Q: The target is a 4'-phosphopantetheinyl transferase domain-containing protein.

Target sequence: MQSVLLDAPAGITVRLGWDPKLPEHDRKRALAREIVAAQLGVDERAVRIEREAPRDFGFHTHLIAEVEGKEVPLHIRNANFRAATVVAVADPAVPLGLDLRDAHPDDATLHEMQRHSHLLEDADLGKRLAHWTRVQAVRDADGRGARVAADHVRLDSPLTKGWIPDRRVYYQLADLSRDSWIITLAYGAAPV

Starting minibinder: ADEAIDRFLALSPPQSFGGEVAYRARLFYRLLPTDGAKERFLDRLAEQFPGDPDVQAFIAKMR

Backbone model:
């Protein structure tokens, strides 16, 4: 699998990978192993990526890295689109959200954007996708999934911060887009 | 340690679903240096997330 390190905010490591021959499940684990192994100074084969077992009300929402049978205390987040995967890793205190789209979106993405057209008033498709990926990254960082509709997400005018009104903190937004991949990272920053 | 706990909680939503806070709390807990700090963190989690079943399950497991 081809992969590249993205220019992410301090304290957060993000890699983008692409492989049309690998299923999403294998791509996200390969990227997570690569990042965690590099951070710990160990061989990638020493890192296992486990899925957190379902709890009382959900399937697999989280990845856990293990080395020598012990959980590594790193927050691992991923997003996938077509044959591409992005993985972000940070300190466990930091909330993370990711969204990854192709600059040439599929019909499902276009239909989702049309249902929320009041959020995406710019005519240019590239700008609309950039706005949409920011909305989705904030939803992902929030972690309530479908319980929070896209039109509940607020973005500031320069599109560098996002929030949901019932939350008392903002997420910072980083544009990590590369080639045809439109990528937004939402992350928690300590208040002043 | 108390500053780190404050930061963790300040960055967490008032409600959590899908185990997001519990997931980060489980990892963060292991970084706390003393049993006292761990116990204070669990107390603070219980206060902030009384209605989150994944956080409640995590707290119960650690106590």
């Amino acid at each position: 699998m081809q992969s590249v390190l993205l220019d992410a905010p301090a304290g957060i490591t993000v890699r983008l990978g692409w492989d049309p021959k690998l299923p999403e499940h294998d791509r996200k684990r390969a990227l997570a192993r690569e990042i965690v192994a590099a951070q710990l100074g160990v061989d990638e084969r020493a890192v296992r990526i486990e899925r957190e077992a379902p709890r009382d009300f959900g399937f697999h929402t989280h990845l856990i890295a293990e080395v020598e049978g012990k959980e590594v205390p790193l927050h691992i987040r991923n997003a996938n689109f077509r044959a591409a995967t992005v993985v972000a890793v940070a300190d466990p205190a930091v909330p993370l959200g990711l969204d990854l789209r192709d600059a040439h979106p599929d019909d499902a993405t276009l239909h989702e954007m049309q249902r929320h057209s009041h959020l995406l008033e710019d005519a240019d498709l590239g700008k609309r996708l950039a706005h949409w990926t920011r909305v989705q990254a904030v939803r992902d960082a929030d972690g309530r999934g479908a319980r929070v509709a896209a039109d509940h997400v607020r973005l500031d005018s320069p599109l560098t911060k996002g929030w949901i009104p019932d939350r008392r903190v903002y997420y910072q937004l980083a544009d990590l887009s590369r080639d045809s991949w439109i990528i937004t990272l939402a992350y928690g920053a300590a208040p002043v | 340690a108390d500053e780190a706990i404050d930061r963790f909680l300040a960055l967490s939503p008032p409600q959590s679903f899908g185990g997001e806070v519990a997931y980060r709390a489980r990892l963060f807990y292991r970084l706390l240096p003393t049993d006292g700090a761990k116990e204070r963190f669990l107390d603070r989690l219980a206060e902030q997330f009384p209605g989150d079943p994944d956080v409640q399950a995590f707290i119960a497991k650690m106590r």

Every structure and every effect on binding here is predicted, not measured. What does the binder edit Y23H do?

A: Tyr23, in helix 2, lies against the target's His62, Ile64 and His75 and hydrogen-bonds to its backbone at Leu63 and Ile76. With histidine, computed binding goes up, making this the running best. His23 hydrogen-bonds to the target's Glu52 and His62, so a smaller polar ring may suit these neighbors better.

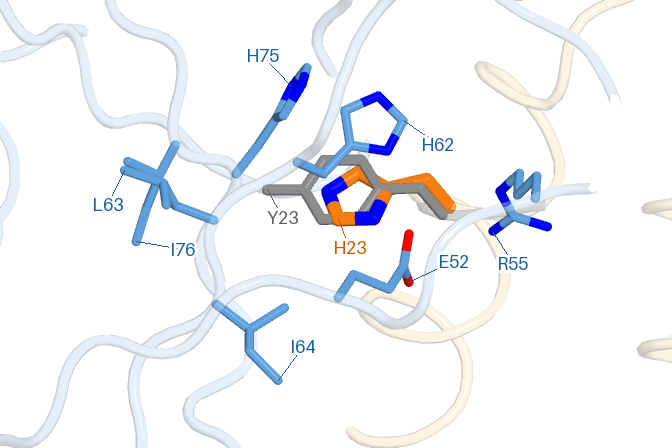
Y23H, with the old side chain gray, the new one orange and target residues blue, including Glu52, His62 and His75. The close-ups each come from a single predicted structure, whose polar contacts are dashed; the description keeps to bonds found in a majority of the models.

Q: With His23 kept, what about K61A?

A: Lys61, in helix 4, has no lasting contact with the target. Even so, the variant underperforms the running best by a wide margin in silico. Alanine makes no steady contact either, and the contacts leave the drop unexplained.

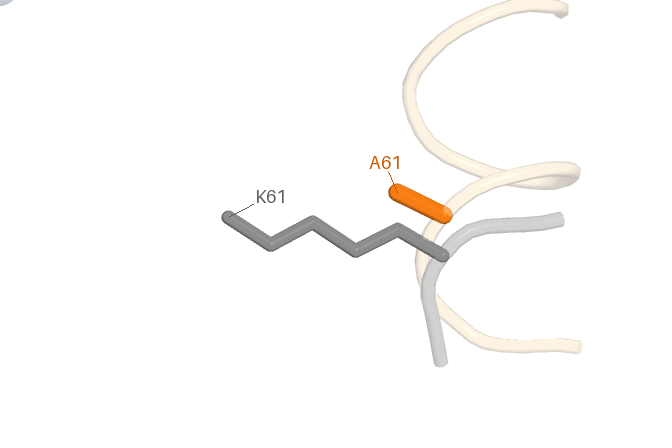
K61A, with no target residue near enough to draw.

Q: How does A22Q fare?

A: Ala22, in helix 2, just grazes the target's Arg55. Computed binding goes down sharply, and the binder cannot be placed reliably. Glutamine may be too long for this spot.

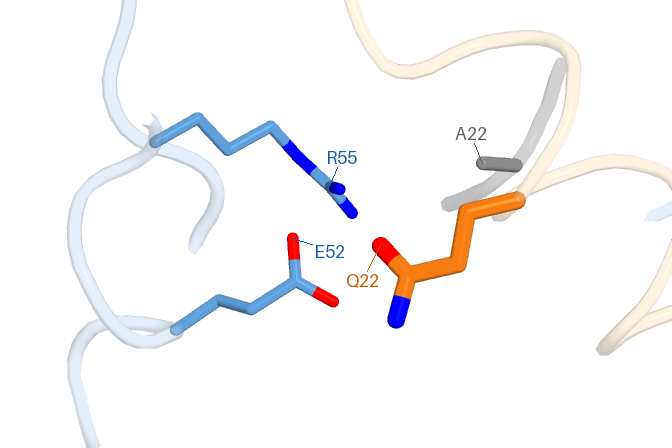
A22Q overlaid on the earlier pose, near target Glu52 and Arg55.

Q: And L27W?

A: Leu27, in helix 2, rests against the target's Pro73 and Pro92. The variant greatly underperforms in silico, with no dependable binding arrangement. The prolines probably offer a hydrophobic surface that fits leucine but cannot accommodate tryptophan.

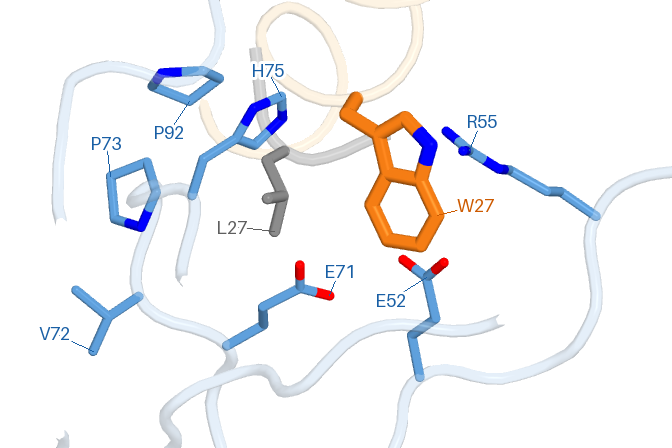
L27W among target residues including Pro73, His75 and Pro92.

Q: What happens with E20G?

A: Glu20, in helix 2, lightly brushes the target's His75, Pro95 and Ala141 through Gly143. Computed binding goes down steeply, leaving the binder's position uncertain. Glycine may loosen the helix, besides removing a charged group from the interface.

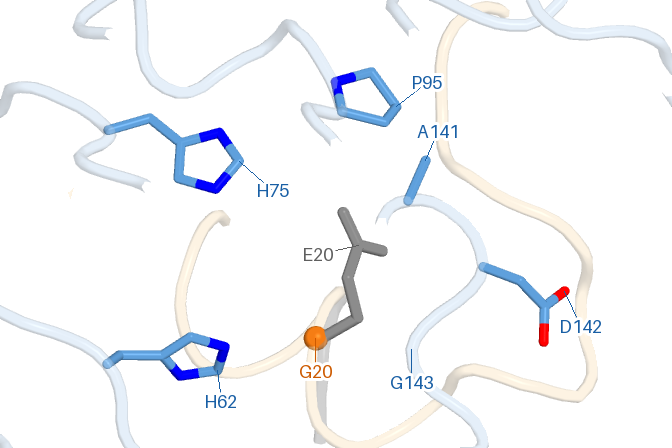
E20G overlaid on the earlier pose, near target His62, His75 and Asp142.

Q: What about G19E, next door?

A: Gly19, also in helix 2, sits just within reach of the target's Arg55 and His62. This step underperforms heavily in silico and yields no convincing complex. There may be little room for a side chain where the helix approaches the target.

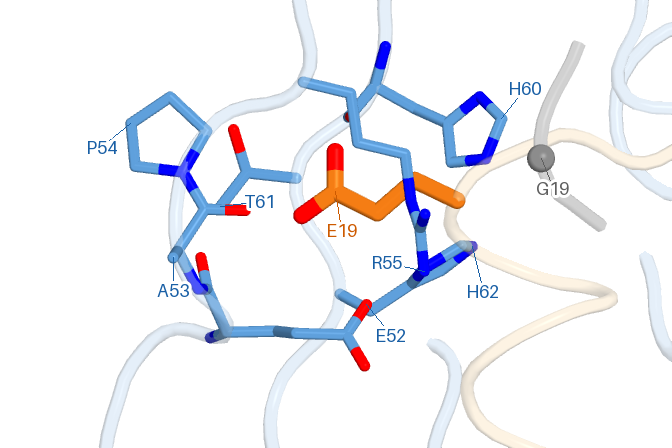
G19E overlaid on the earlier pose, near target Glu52, Arg55 and His62.

Q: What does S16W change?

A: Ser16, in a binder loop, skims the target's Arg167. Computed binding goes down. Trp16 lies against the target's Arg144 and Arg167, and its backbone hydrogen-bonds to the latter, but binder Phe28 loses touch with target Pro92. The added loop contacts may come at the expense of fit elsewhere.

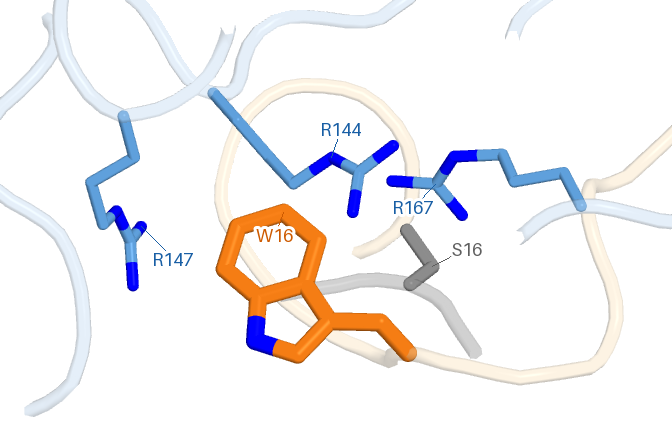
S16W with target Arg144, Arg147 and Arg167.

Q: How does the combination A10G/F17L/E20L do?

A: All three original residues touch the target only lightly: Ala10 in helix 1 at Ala189, loop residue Phe17 around Arg144, and Glu20 around His75 and Asp142. The variant underperforms by far in silico and has no reliable placement. Losing Glu20 again may matter, but the edits cannot be separated.

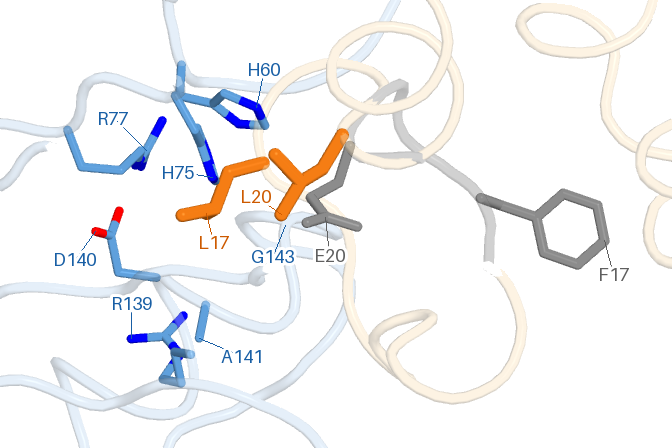
E20L and F17L overlaid on the earlier pose, near target His75, Arg77 and Gly143.

Q: And L11F?

A: Leu11, in helix 1, nestles against the target's Pro95, Gly188 and Ala189. Computed binding goes down a long way. Phenylalanine keeps those partners, but the salt bridge from binder Arg7 to target Asp91 disappears, as do contacts made by binder Pro13 and Arg24. The larger ring may nudge the binder out of position.

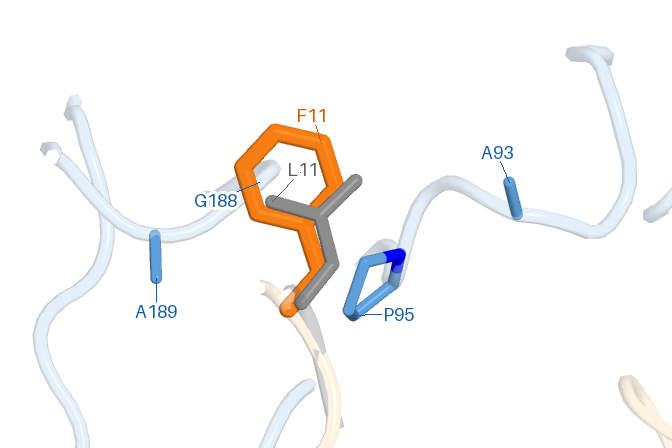
L11F with target Ala93, Pro95, Gly188 and Ala189.

Q: What comes of Q15Y?

A: Gln15, in the loop, hydrogen-bonds through its backbone to the target's Arg167. In silico, tyrosine underperforms severely. The backbone bond survives and binder Glu20 gains a salt bridge to target Arg77, while binder Arg7 loses its own to Asp91. This exchange does not clearly explain so large a drop.

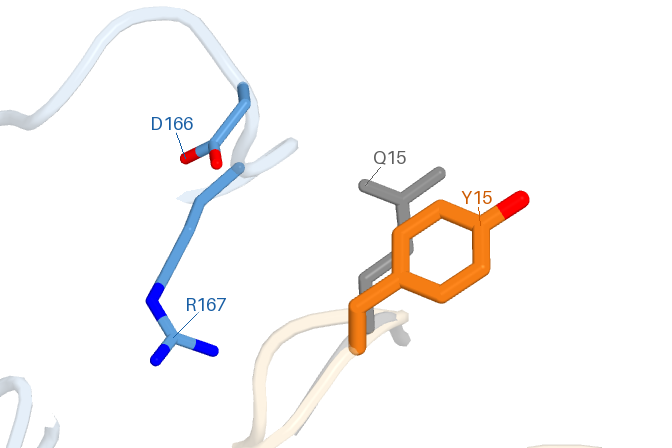
Q15Y with target Asp166 and Arg167.

Q: What about D54E?

A: Asp54, in helix 4, leans on the target's Phe57. Computed binding goes down sharply, and no trustworthy pose emerges. Since the charge is unchanged, the extra length is the likelier cause.

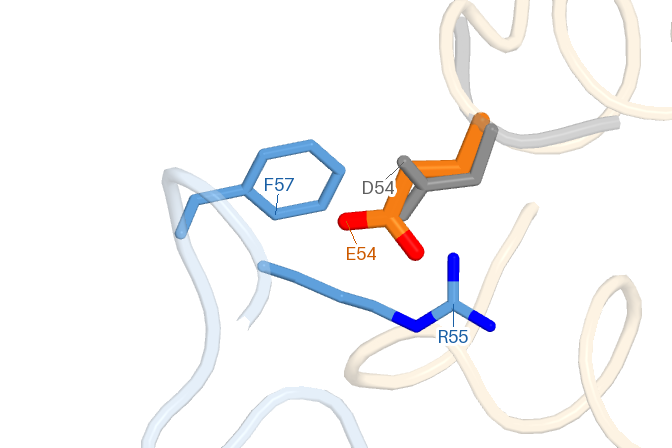
D54E overlaid on the earlier pose, near target Arg55 and Phe57.

Q: How does R26Q turn out?

A: Arg26, in helix 2, forms salt bridges with the target's Glu52 and Glu71. The variant greatly underperforms in silico, and its placement is uncertain. Neutral glutamine presumably cannot replace a positive charge between two acidic side chains.

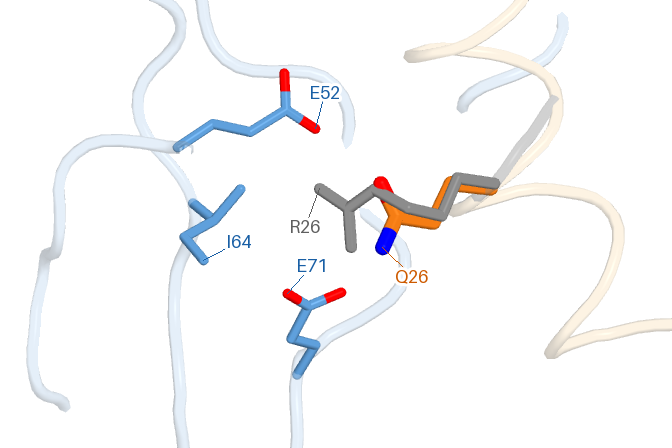
R26Q overlaid on the earlier pose, near target Glu52, Ile64 and Glu71.

Q: What does E3A/F17N/G51D do?

A: Glu3 in helix 1 and Gly51 in a loop have no steady target contacts, while Phe17 grazes the target's Gly143, Arg144, Arg147 and Arg167. This step outperforms the Y23H design in silico, so all three edits join the running best. Asn17 hydrogen-bonds to the backbone of target Asp142 and lies against Arg144, while binder Ala3 and Asp51 make no lasting contact. A small polar residue plausibly suits that target loop, though no edit is tested alone.

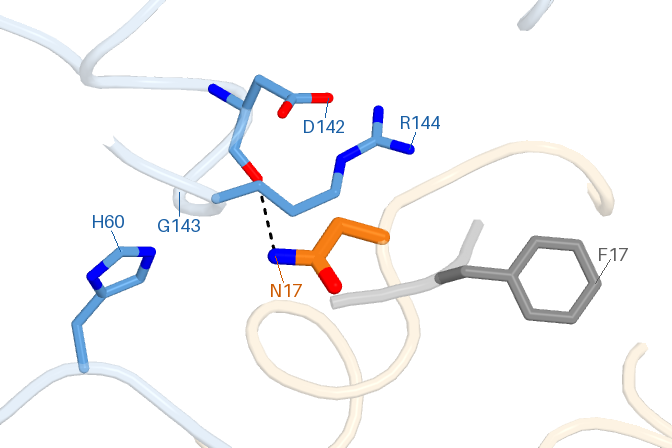
F17N, with the old binder overlaid on the new pose, near target Asp142, Gly143 and Arg144.

Q: On that background, what about A22L?

A: Ala22 now lightly touches the target's Phe57. Computed binding goes down steeply, with no dependable pose. Both polar glutamine and hydrophobic leucine fare poorly here, which suggests a size limit.

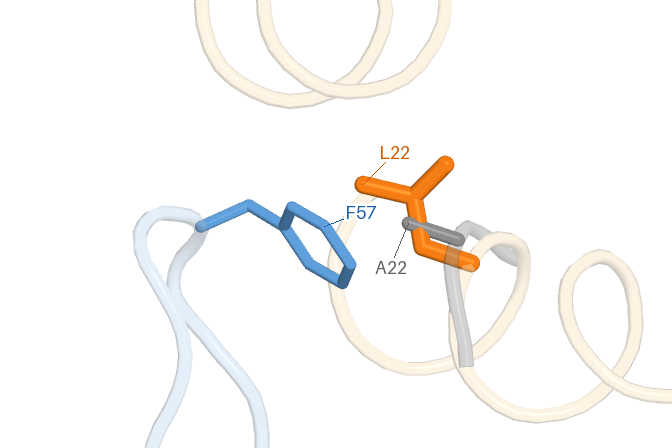
A22L overlaid on the earlier pose, beside target Phe57.

Q: And Y29L?

A: Tyr29, in helix 2, makes no sustained contact with the target. Computed binding goes up, and the edit is carried forward. Leu29 has no steady contact either, but binder Gln15 gains a backbone hydrogen bond to target Arg144, and binder Asn17 bonds to the backbone of target Gly143. The effect is probably indirect, perhaps through the binder's own packing.

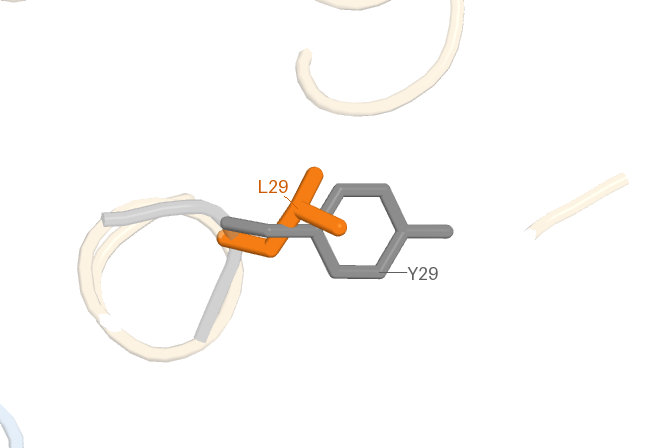
Y29L, with no target residue near enough to draw.

Q: How does R7K/A10S/R26L fare?

A: In helix 1, Arg7 pairs with the target's Asp91 and Ala10 brushes its Ala189, while Arg26 in helix 2 bridges its Glu52 and Glu71. The variant underperforms heavily in silico and cannot be placed with confidence. Losing the charge of Arg26 would fit the R26Q result, although the other edits may contribute.

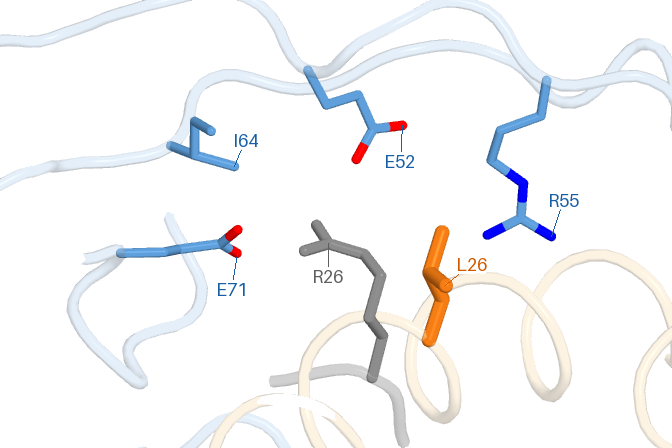
R26L with target Glu52, Arg55, Ile64 and Glu71.

Q: Which design is best overall?

A: The one carrying E3A/F17N/Y23H/Y29L/G51D, which far outperforms the start in silico and has a confidently predicted interface.

Its sequence: ADAAIDRFLALSPPQSNGGEVAHRARLFLRLLPTDGAKERFLDRLAEQFPDDPDVQAFIAKMR

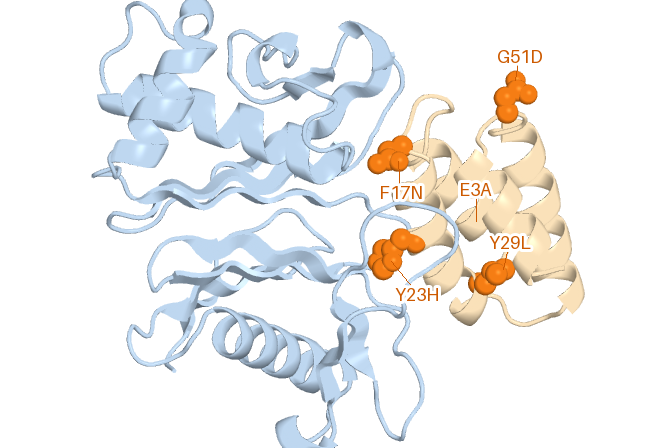
The whole final complex, with the target pale blue, the binder pale orange and side chains that differ from the start as orange spheres.

Q: What does this target want from a binder?

A: The predictions favor an interface centered on helix 2, with matched charges and hydrogen bonds. Binder Arg26 bridges the target's Glu52 and Glu71, Glu20 pairs with its Arg77 and His62, and a compact His23 meets its Glu52 and His62. Alongside, hydrophobic Leu27, Phe28 and Leu31 on the binder cover the target's Pro73 and Pro92 patch, while binder Arg24 hydrogen-bonds to the target backbone at Pro92 and Ala93.

Helix 1 adds Arg7 opposite target Asp91, and hydrophobic Phe8 and Leu11 around target Ala93. In the binder's loop, Pro13 supplies packing and polar Asn17 reaches the target backbone at Asp142 and Gly143. Helix 4 brings Asp54, Phe58 and Lys61 to the target's Asp56 through Gly58, with the lysine forming a salt bridge in the final design.

The predictions disfavor larger side chains at binder positions 11, 15, 16, 19, 22, 27 and 54, at least those tried, and removing the charge at 20, 26 or 61. They favor a close fit over added bulk, and they respond even to positions with no steady target contact.